User: The target is the AP-3 complex subunit sigma from Arabidopsis thaliana.

Target sequence: MIKAVMMMNTQGKPRLAKFYDYLPVEKQQELIRGVFSVLCSRPENVSNFLEIESLFGPDSRLVYKHYATLYFVLVFDGSENELAMLDLIQVLVETLDKCFSNVCELDIVFNYSKMHAVLDEIVFGGQVLETSSAEVMKAVEEISKLEAASNSISLVPKSVSGWRGR

Starting minibinder: NLEEIERMLQRMYRIFVRGYRRFMRALEEGSGLSPGLRARIYQAFMRKMQILIDAKEEYDEAVAAAQ

Predicted starting complex, target first:
Amino acid sequence: MIKAVMMMNTQGKPRLAKFYDYLPVEKQQELIRGVFSVLCSRPENVSNFLEIESLFGPDSRLVYKHYATLYFVLVFDGSENELAMLDLIQVLVETLDKCFSNVCELDIVFNYSKMHAVLDEIVFGGQVLETSSAEVMKAVEEISKLEAASNSISLVPKSVSGWRGR
Amino acid sequence: NLEEIERMLQRMYRIFVRGYRRFMRALEEGSGLSPGLRARIYQAFMRKMQILIDAKEEYDEAVAAAQ
């Protein structure tokens, strides 16, 4: 299962962090700091893939991607295929780049709810939901239409796939 | 008031990202700008981005405190 997804800047400030297991906020902050400490010491030419058992417990692994001023991070256990996790982080970055055209840190800060909506269409409850960027974009556009309709006049019934802010 | 501050922040965000994305596309297409000028313009965008991030965080804290 996927244990966490994080988006942080190059100074280690988290812009988005989602943990799929229950953890107290203090533990979440400790883990985020630990992840950044490991990432900021890595050379660019090494694998974007590493063991993270000291922070997340046995059988824990991490993959990351540096894009512009952001680190995109996935933490997962041995039940997940490593190559699939590398592909998944590419799907996440590609989808965000399609939504925002050259996605930057400010886009996350001003669109926190939409970032969560995109993430929830890819990973839900620690499980991979969708691996096609095109299908994720379709789902995200439908959520945007439902939000616009809700703001105009009519109330739209909630659905499992139609999440609005958190 | 907080509502006016939010509208101002949203306007500043839209202005910033329009300029930033135009600049990034120009770099990808071969803008013809010198490397020194590119670096100075990029750093100006990064300074503005940090100002907007800090302002948004301050606004979010103010909203939370108004509970």

All structures and binding outcomes here are computed predictions, not laboratory measurements.

The first trial is p.Tyr13Asn + p.Arg21Phe, in helix 1 of a binder with no reliable starting pose. Is the variant predicted to retain less affinity?

Expert: Yes, it is predicted to retain less, so the start remains the baseline. Neither design docks convincingly, so contacts cannot explain the loss.

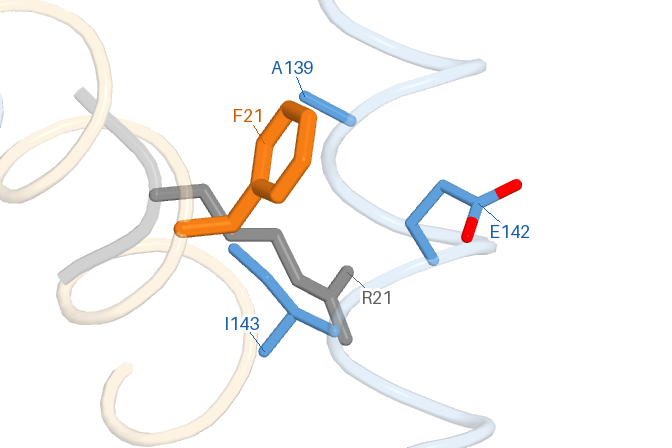
Overlay of p.Arg21Phe near target Ala139, Glu142 and Ile143, with the old side chain gray, the new one orange and target residues blue. Throughout, dashed lines are the polar contacts of just the one model drawn; the discussion ignores those that don't recur across predictions.

User: Is p.Phe16Leu + p.Ile53His, one change per helix with no known contacts, tolerated without loss of predicted affinity?

Expert: Yes, predicted affinity is about unchanged. The placement remains uncertain, so this says little about either position. The baseline stays.

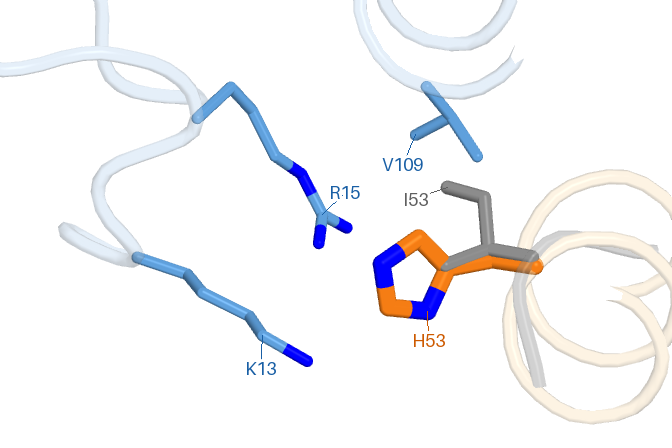
Overlay of p.Ile53His near target Lys13, Arg15 and Val109.

User: What's the verdict on p.Ile15Arg + p.Gly19Ala + p.Arg22Gly, in helix 1, where contacts are still undefined?

Expert: Favorable: stronger predicted binding, and this becomes the baseline. The binder now adopts a credible pose, although none of the new residues consistently touches the target. Alanine may steady the helix at position 19, but position 22 gains a glycine, so the cause is unclear.

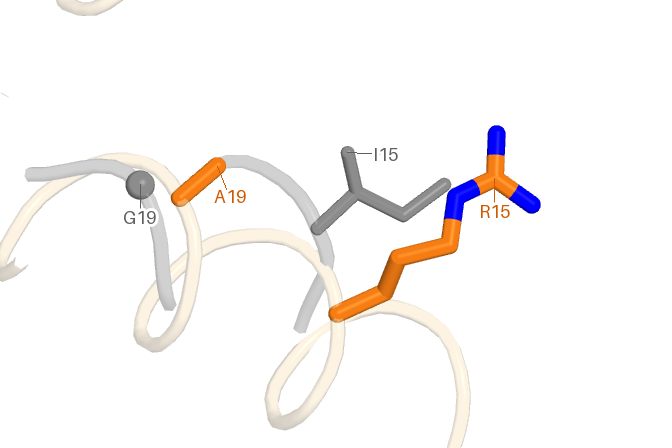
Close-up of p.Ile15Arg + p.Gly19Ala, with no target residue nearby.

User: In helix 2, Leu37 has no stable contact, while Met49 rests against target Cys104 and Leu106. Does p.Leu37Glu + p.Met49Gln reduce affinity?

Expert: No, predicted affinity seems to increase, and both changes carry forward. The binder shifts, and Gln49 lies against target Leu106 and hydrogen-bonds to its backbone. An amide may anchor the helix more precisely than methionine, though Glu37 could also contribute.

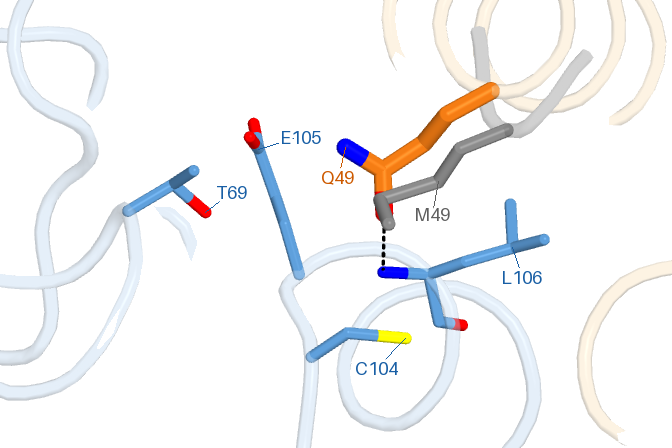
Close-up of p.Met49Gln with target Thr69, Cys104, Glu105 and Leu106.

User: Besides Gln49 on target Leu106, the binder has Gln10 grazing target Phe110 and Lys56 against Val109 and Phe110. Claim: p.Gln10Met + p.Gln49Ile + p.Lys56Tyr binds better. Agree or disagree?

Expert: Disagree; it is predicted to bind far worse and is dropped. No reliable pose remains. Isoleucine cannot make glutamine's side-chain hydrogen bond, and tyrosine may crowd position 56, but these effects are not separated.

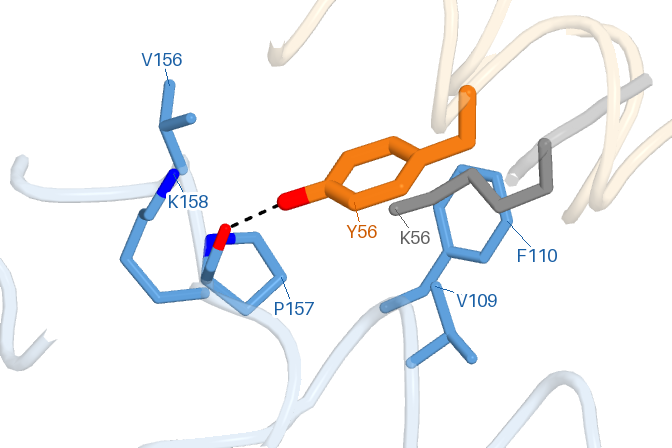
Close-up of p.Lys56Tyr with target Val109, Phe110 and Val156 to Lys158.

User: Binder Glu28 brushes target Asn102, Tyr42 brushes target Thr69, and Gln43 has no regular partner. Is p.Glu28Gln + p.Tyr42Trp + p.Gln43Ser likely to strengthen binding?

Expert: Yes, likely, according to the prediction, and it becomes the baseline. In an adjusted pose, Trp42 in helix 2 settles against target loop residues Ala68 and Thr69. Gln28 still only brushes the target, and Ser43 stays free. The larger ring plausibly covers that loop better, though it is not tested alone.

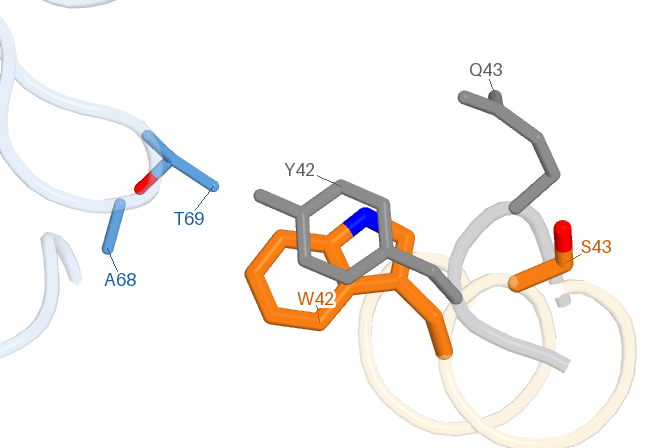
Close-up of p.Tyr42Trp + p.Gln43Ser with target Ala68 and Thr69.

User: Leu9 in helix 1 lies against target Phe110, while binder Leu2 and Asp60 lack lasting contacts. Does p.Leu2Arg + p.Leu9Asn + p.Asp60Trp retain less affinity than the baseline?

Expert: Yes, far less in the prediction, so the baseline holds. The binder moves, bringing Trp60 against target Val109 and Ile53 against target Arg15. Asn9 still meets target Phe110, but a small polar amide probably suits that ring less well than leucine does. Added contacts need not mean a better design.

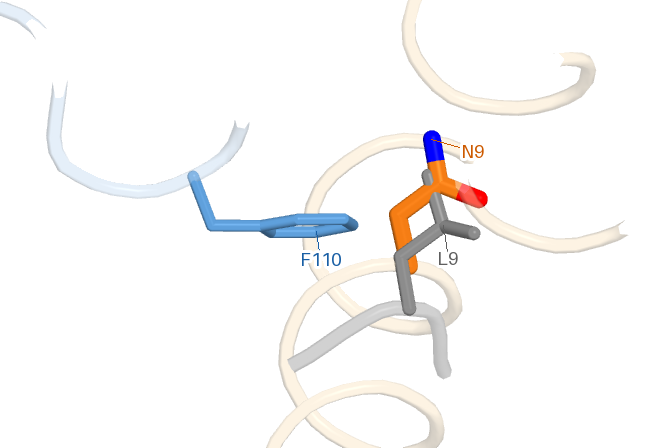
Close-up of p.Leu9Asn with target Phe110.

User: Is p.Asn1Ser + p.Ala44Ser + p.Arg47Gln tolerated without loss? These positions, at the N-terminus and in helix 2, make no consistent target contact.

Expert: No, predicted affinity is lost, and the changes are discarded. The new residues also stay off the target, but the pose shifts, with binder Ile53 meeting target Arg15 and binder Ala66 meeting target Trp163. These contacts don't explain the loss; serine may weaken helix 2.

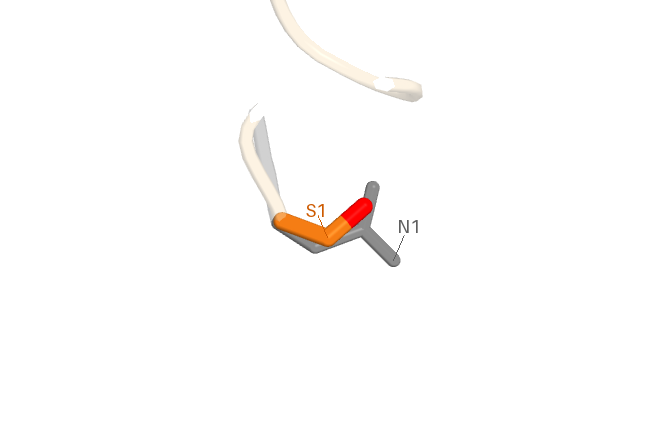
Overlay of p.Asn1Ser, with no target residue nearby.

User: Binder Ile53 nestles against target Glu105, Leu106 and Val109, Val63 skims target Val160, and Glu3 is free. What's the verdict on p.Glu3Gln + p.Ile53Gln + p.Val63Phe?

Expert: Unfavorable: much weaker predicted binding, so the baseline stays. The docking becomes unreliable, possibly because glutamine suits that largely nonpolar patch poorly, though bulky Phe63 could also interfere. The earlier neutral result with His53 comes from a design with no dependable pose to lose.

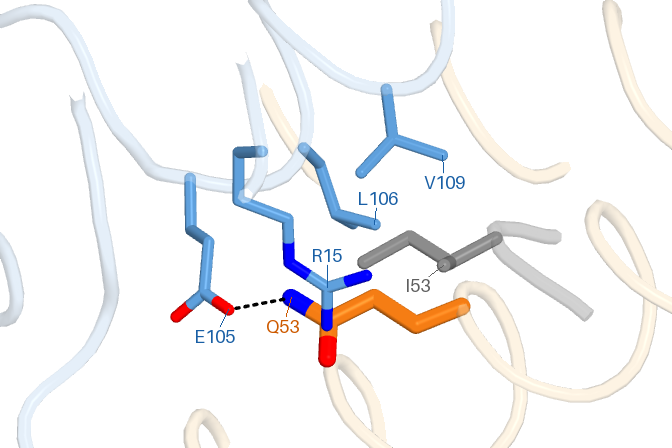
Close-up of p.Ile53Gln with target Arg15, Glu105, Leu106 and Val109.

User: Does p.Ile5Thr + p.Glu6Arg + p.Leu27Val reduce affinity? None of these helix 1 residues steadily engages the target.

Expert: Yes, predicted affinity seems to fall sharply, and the variant is set aside. It has no trustworthy pose. Lost direct contacts cannot account for this, but threonine and valine favor helices less than the residues they replace and may loosen the binder's fold.

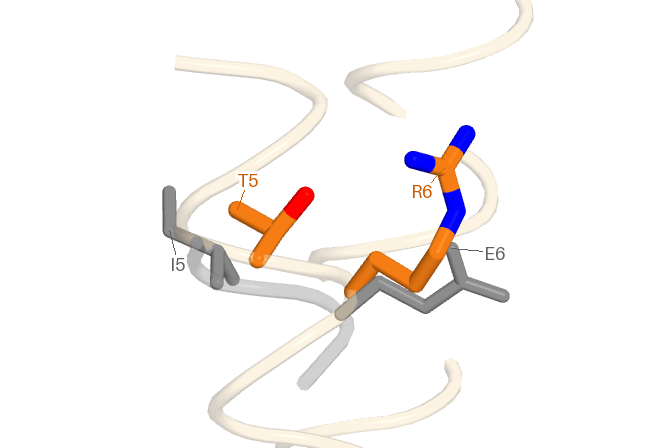
Overlay of p.Ile5Thr + p.Glu6Arg, with no target residue nearby.

User: Claim: p.Glu6Arg + p.Arg14Asn, at helix 1 positions without stable contacts, makes a better binder. Agree or disagree?

Expert: Disagree; predicted binding is about equal, and the baseline stands. Neither new residue holds on to the target. Arg6 appears tolerable, which points toward Thr5 or Val27 in the previous loss.

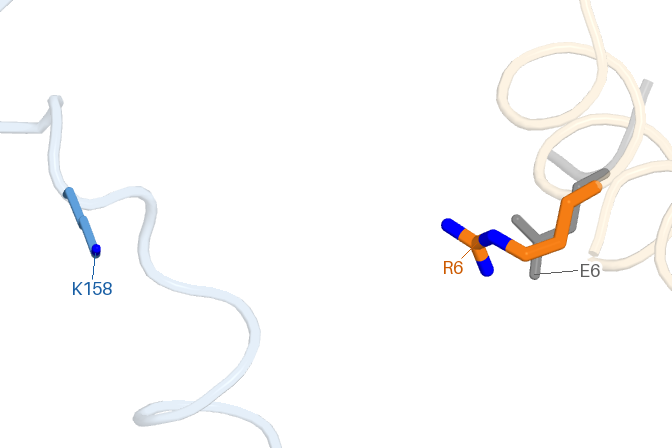
Close-up of p.Glu6Arg with target Lys158.

User: Is p.Glu6Arg + p.Glu37Leu + p.Trp42Tyr likely to strengthen binding? Of these binder residues, only Trp42 has regular partners, target Ala68 and Thr69.

Expert: No, it is predicted to weaken binding greatly, and nothing carries forward. The pose becomes uncertain. Since Arg6 seems tolerated, the two reversions are likelier causes: tyrosine may cover less of the target loop, and leucine may expose a greasy surface. Both occur in an earlier design that docks, so context probably matters.

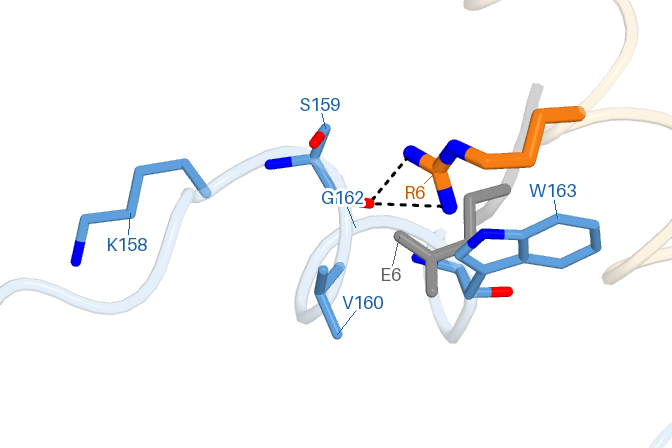
Close-up of p.Glu6Arg with target Lys158, Ser159, Val160, Gly162 and Trp163.

User: Binder Val17 just reaches target Asp107, while Glu6 and Ala62 are unengaged. Does p.Glu6Lys + p.Val17Ala + p.Ala62Leu retain less affinity?

Expert: No, it is predicted to retain about the same, leaving the baseline in place. In a shifted pose, Lys6 lies on target Trp163 and hydrogen-bonds to its backbone, while Ala17 and Leu62 are free. Binder Val63 also meets Trp163, and Gln67 bonds to the backbone of target Ser159. However, Gln49 trades its bond to target Leu106 for one to Glu105, and Ile53 leaves target Val109. Gains and losses may cancel.

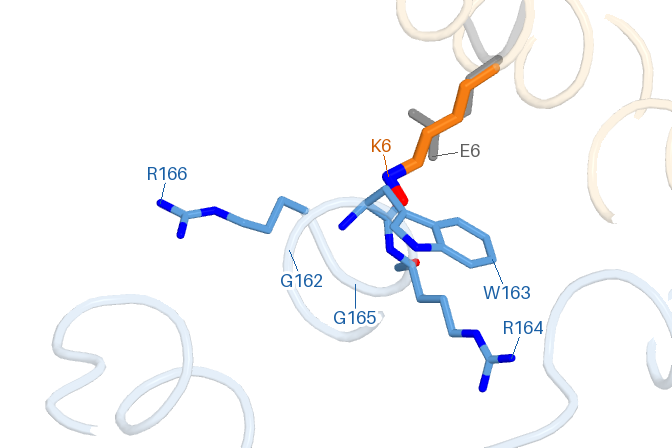
Overlay of p.Glu6Lys near target Gly162 to Arg166.

User: Binder Arg21 leans on target Ser101, whereas Leu2 and Glu58 have no lasting partners. Is p.Leu2Ile + p.Arg21Asn + p.Glu58Trp tolerated without loss?

Expert: No, much of the predicted affinity is lost, and the baseline remains. The variant cannot be placed reliably. Asparagine may be too short to reach the target loop, and it favors helices poorly. Phe21 also appears in a losing variant, but neither trial isolates this position.

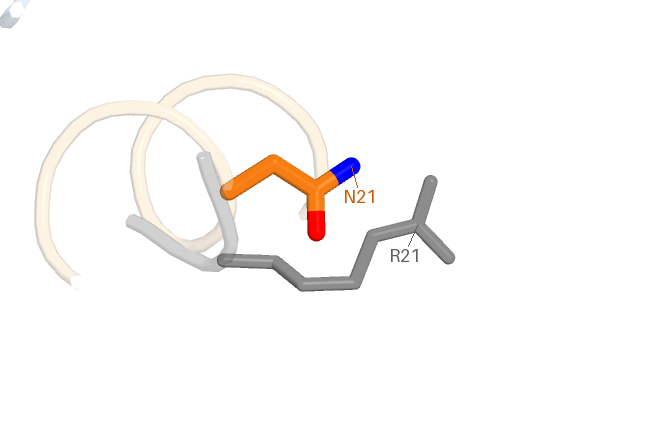
Overlay of p.Arg21Asn, with no target residue nearby.

User: Which design is best overall, and what does this target want?

Expert: The best comes from the sixth trial and carries p.Ile15Arg + p.Gly19Ala + p.Arg22Gly + p.Glu28Gln + p.Leu37Glu + p.Tyr42Trp + p.Gln43Ser + p.Met49Gln. It is predicted to bind far better than the start, with moderate confidence in its interface.

Final sequence: NLEEIERMLQRMYRRFVRAYRGFMRALQEGSGLSPGERARIWSAFMRKQQILIDAKEEYDEAVAAAQ

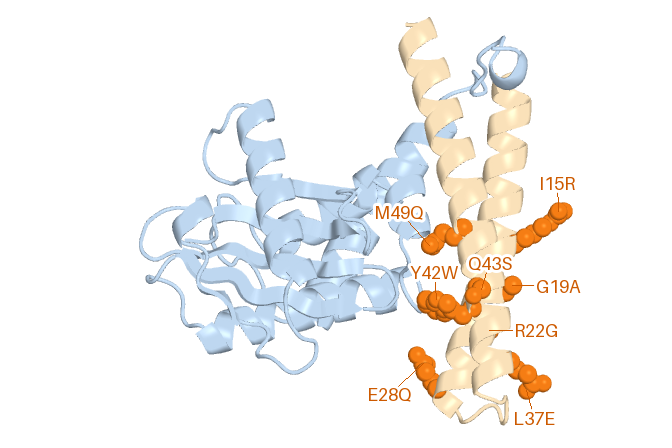
The final complex, with the target pale blue, the binder pale orange and side chains that differ from the start as orange spheres.

The predictions favor nonpolar coverage of the target helix bearing Leu106, Val109 and Phe110, supplied by binder Leu9, Tyr13, Phe16, Leu52, Ile53 and the long side chain of Lys56. Polar anchors accompany it: binder Tyr13 hydrogen-bonds to target Asp107 and Asn111, Gln49 bonds to the backbone of target Leu106, and Glu57 forms a salt bridge with target Arg15.

At the neighboring target loops, they favor large or long side chains: binder Trp42 on Ala68 and Thr69, Met46 on Thr69, Tyr20 on Cys104, Arg21 on Ser101 and Met24 on Asn102.

They disfavor variants that put polar amides at binder positions 9 or 53, replace Gln49 and Lys56 together, shorten Arg21, or revert Glu37 and Trp42 together. Changes that may weaken the helices look risky even away from the target. Every trial combines changes, so these preferences remain inferences.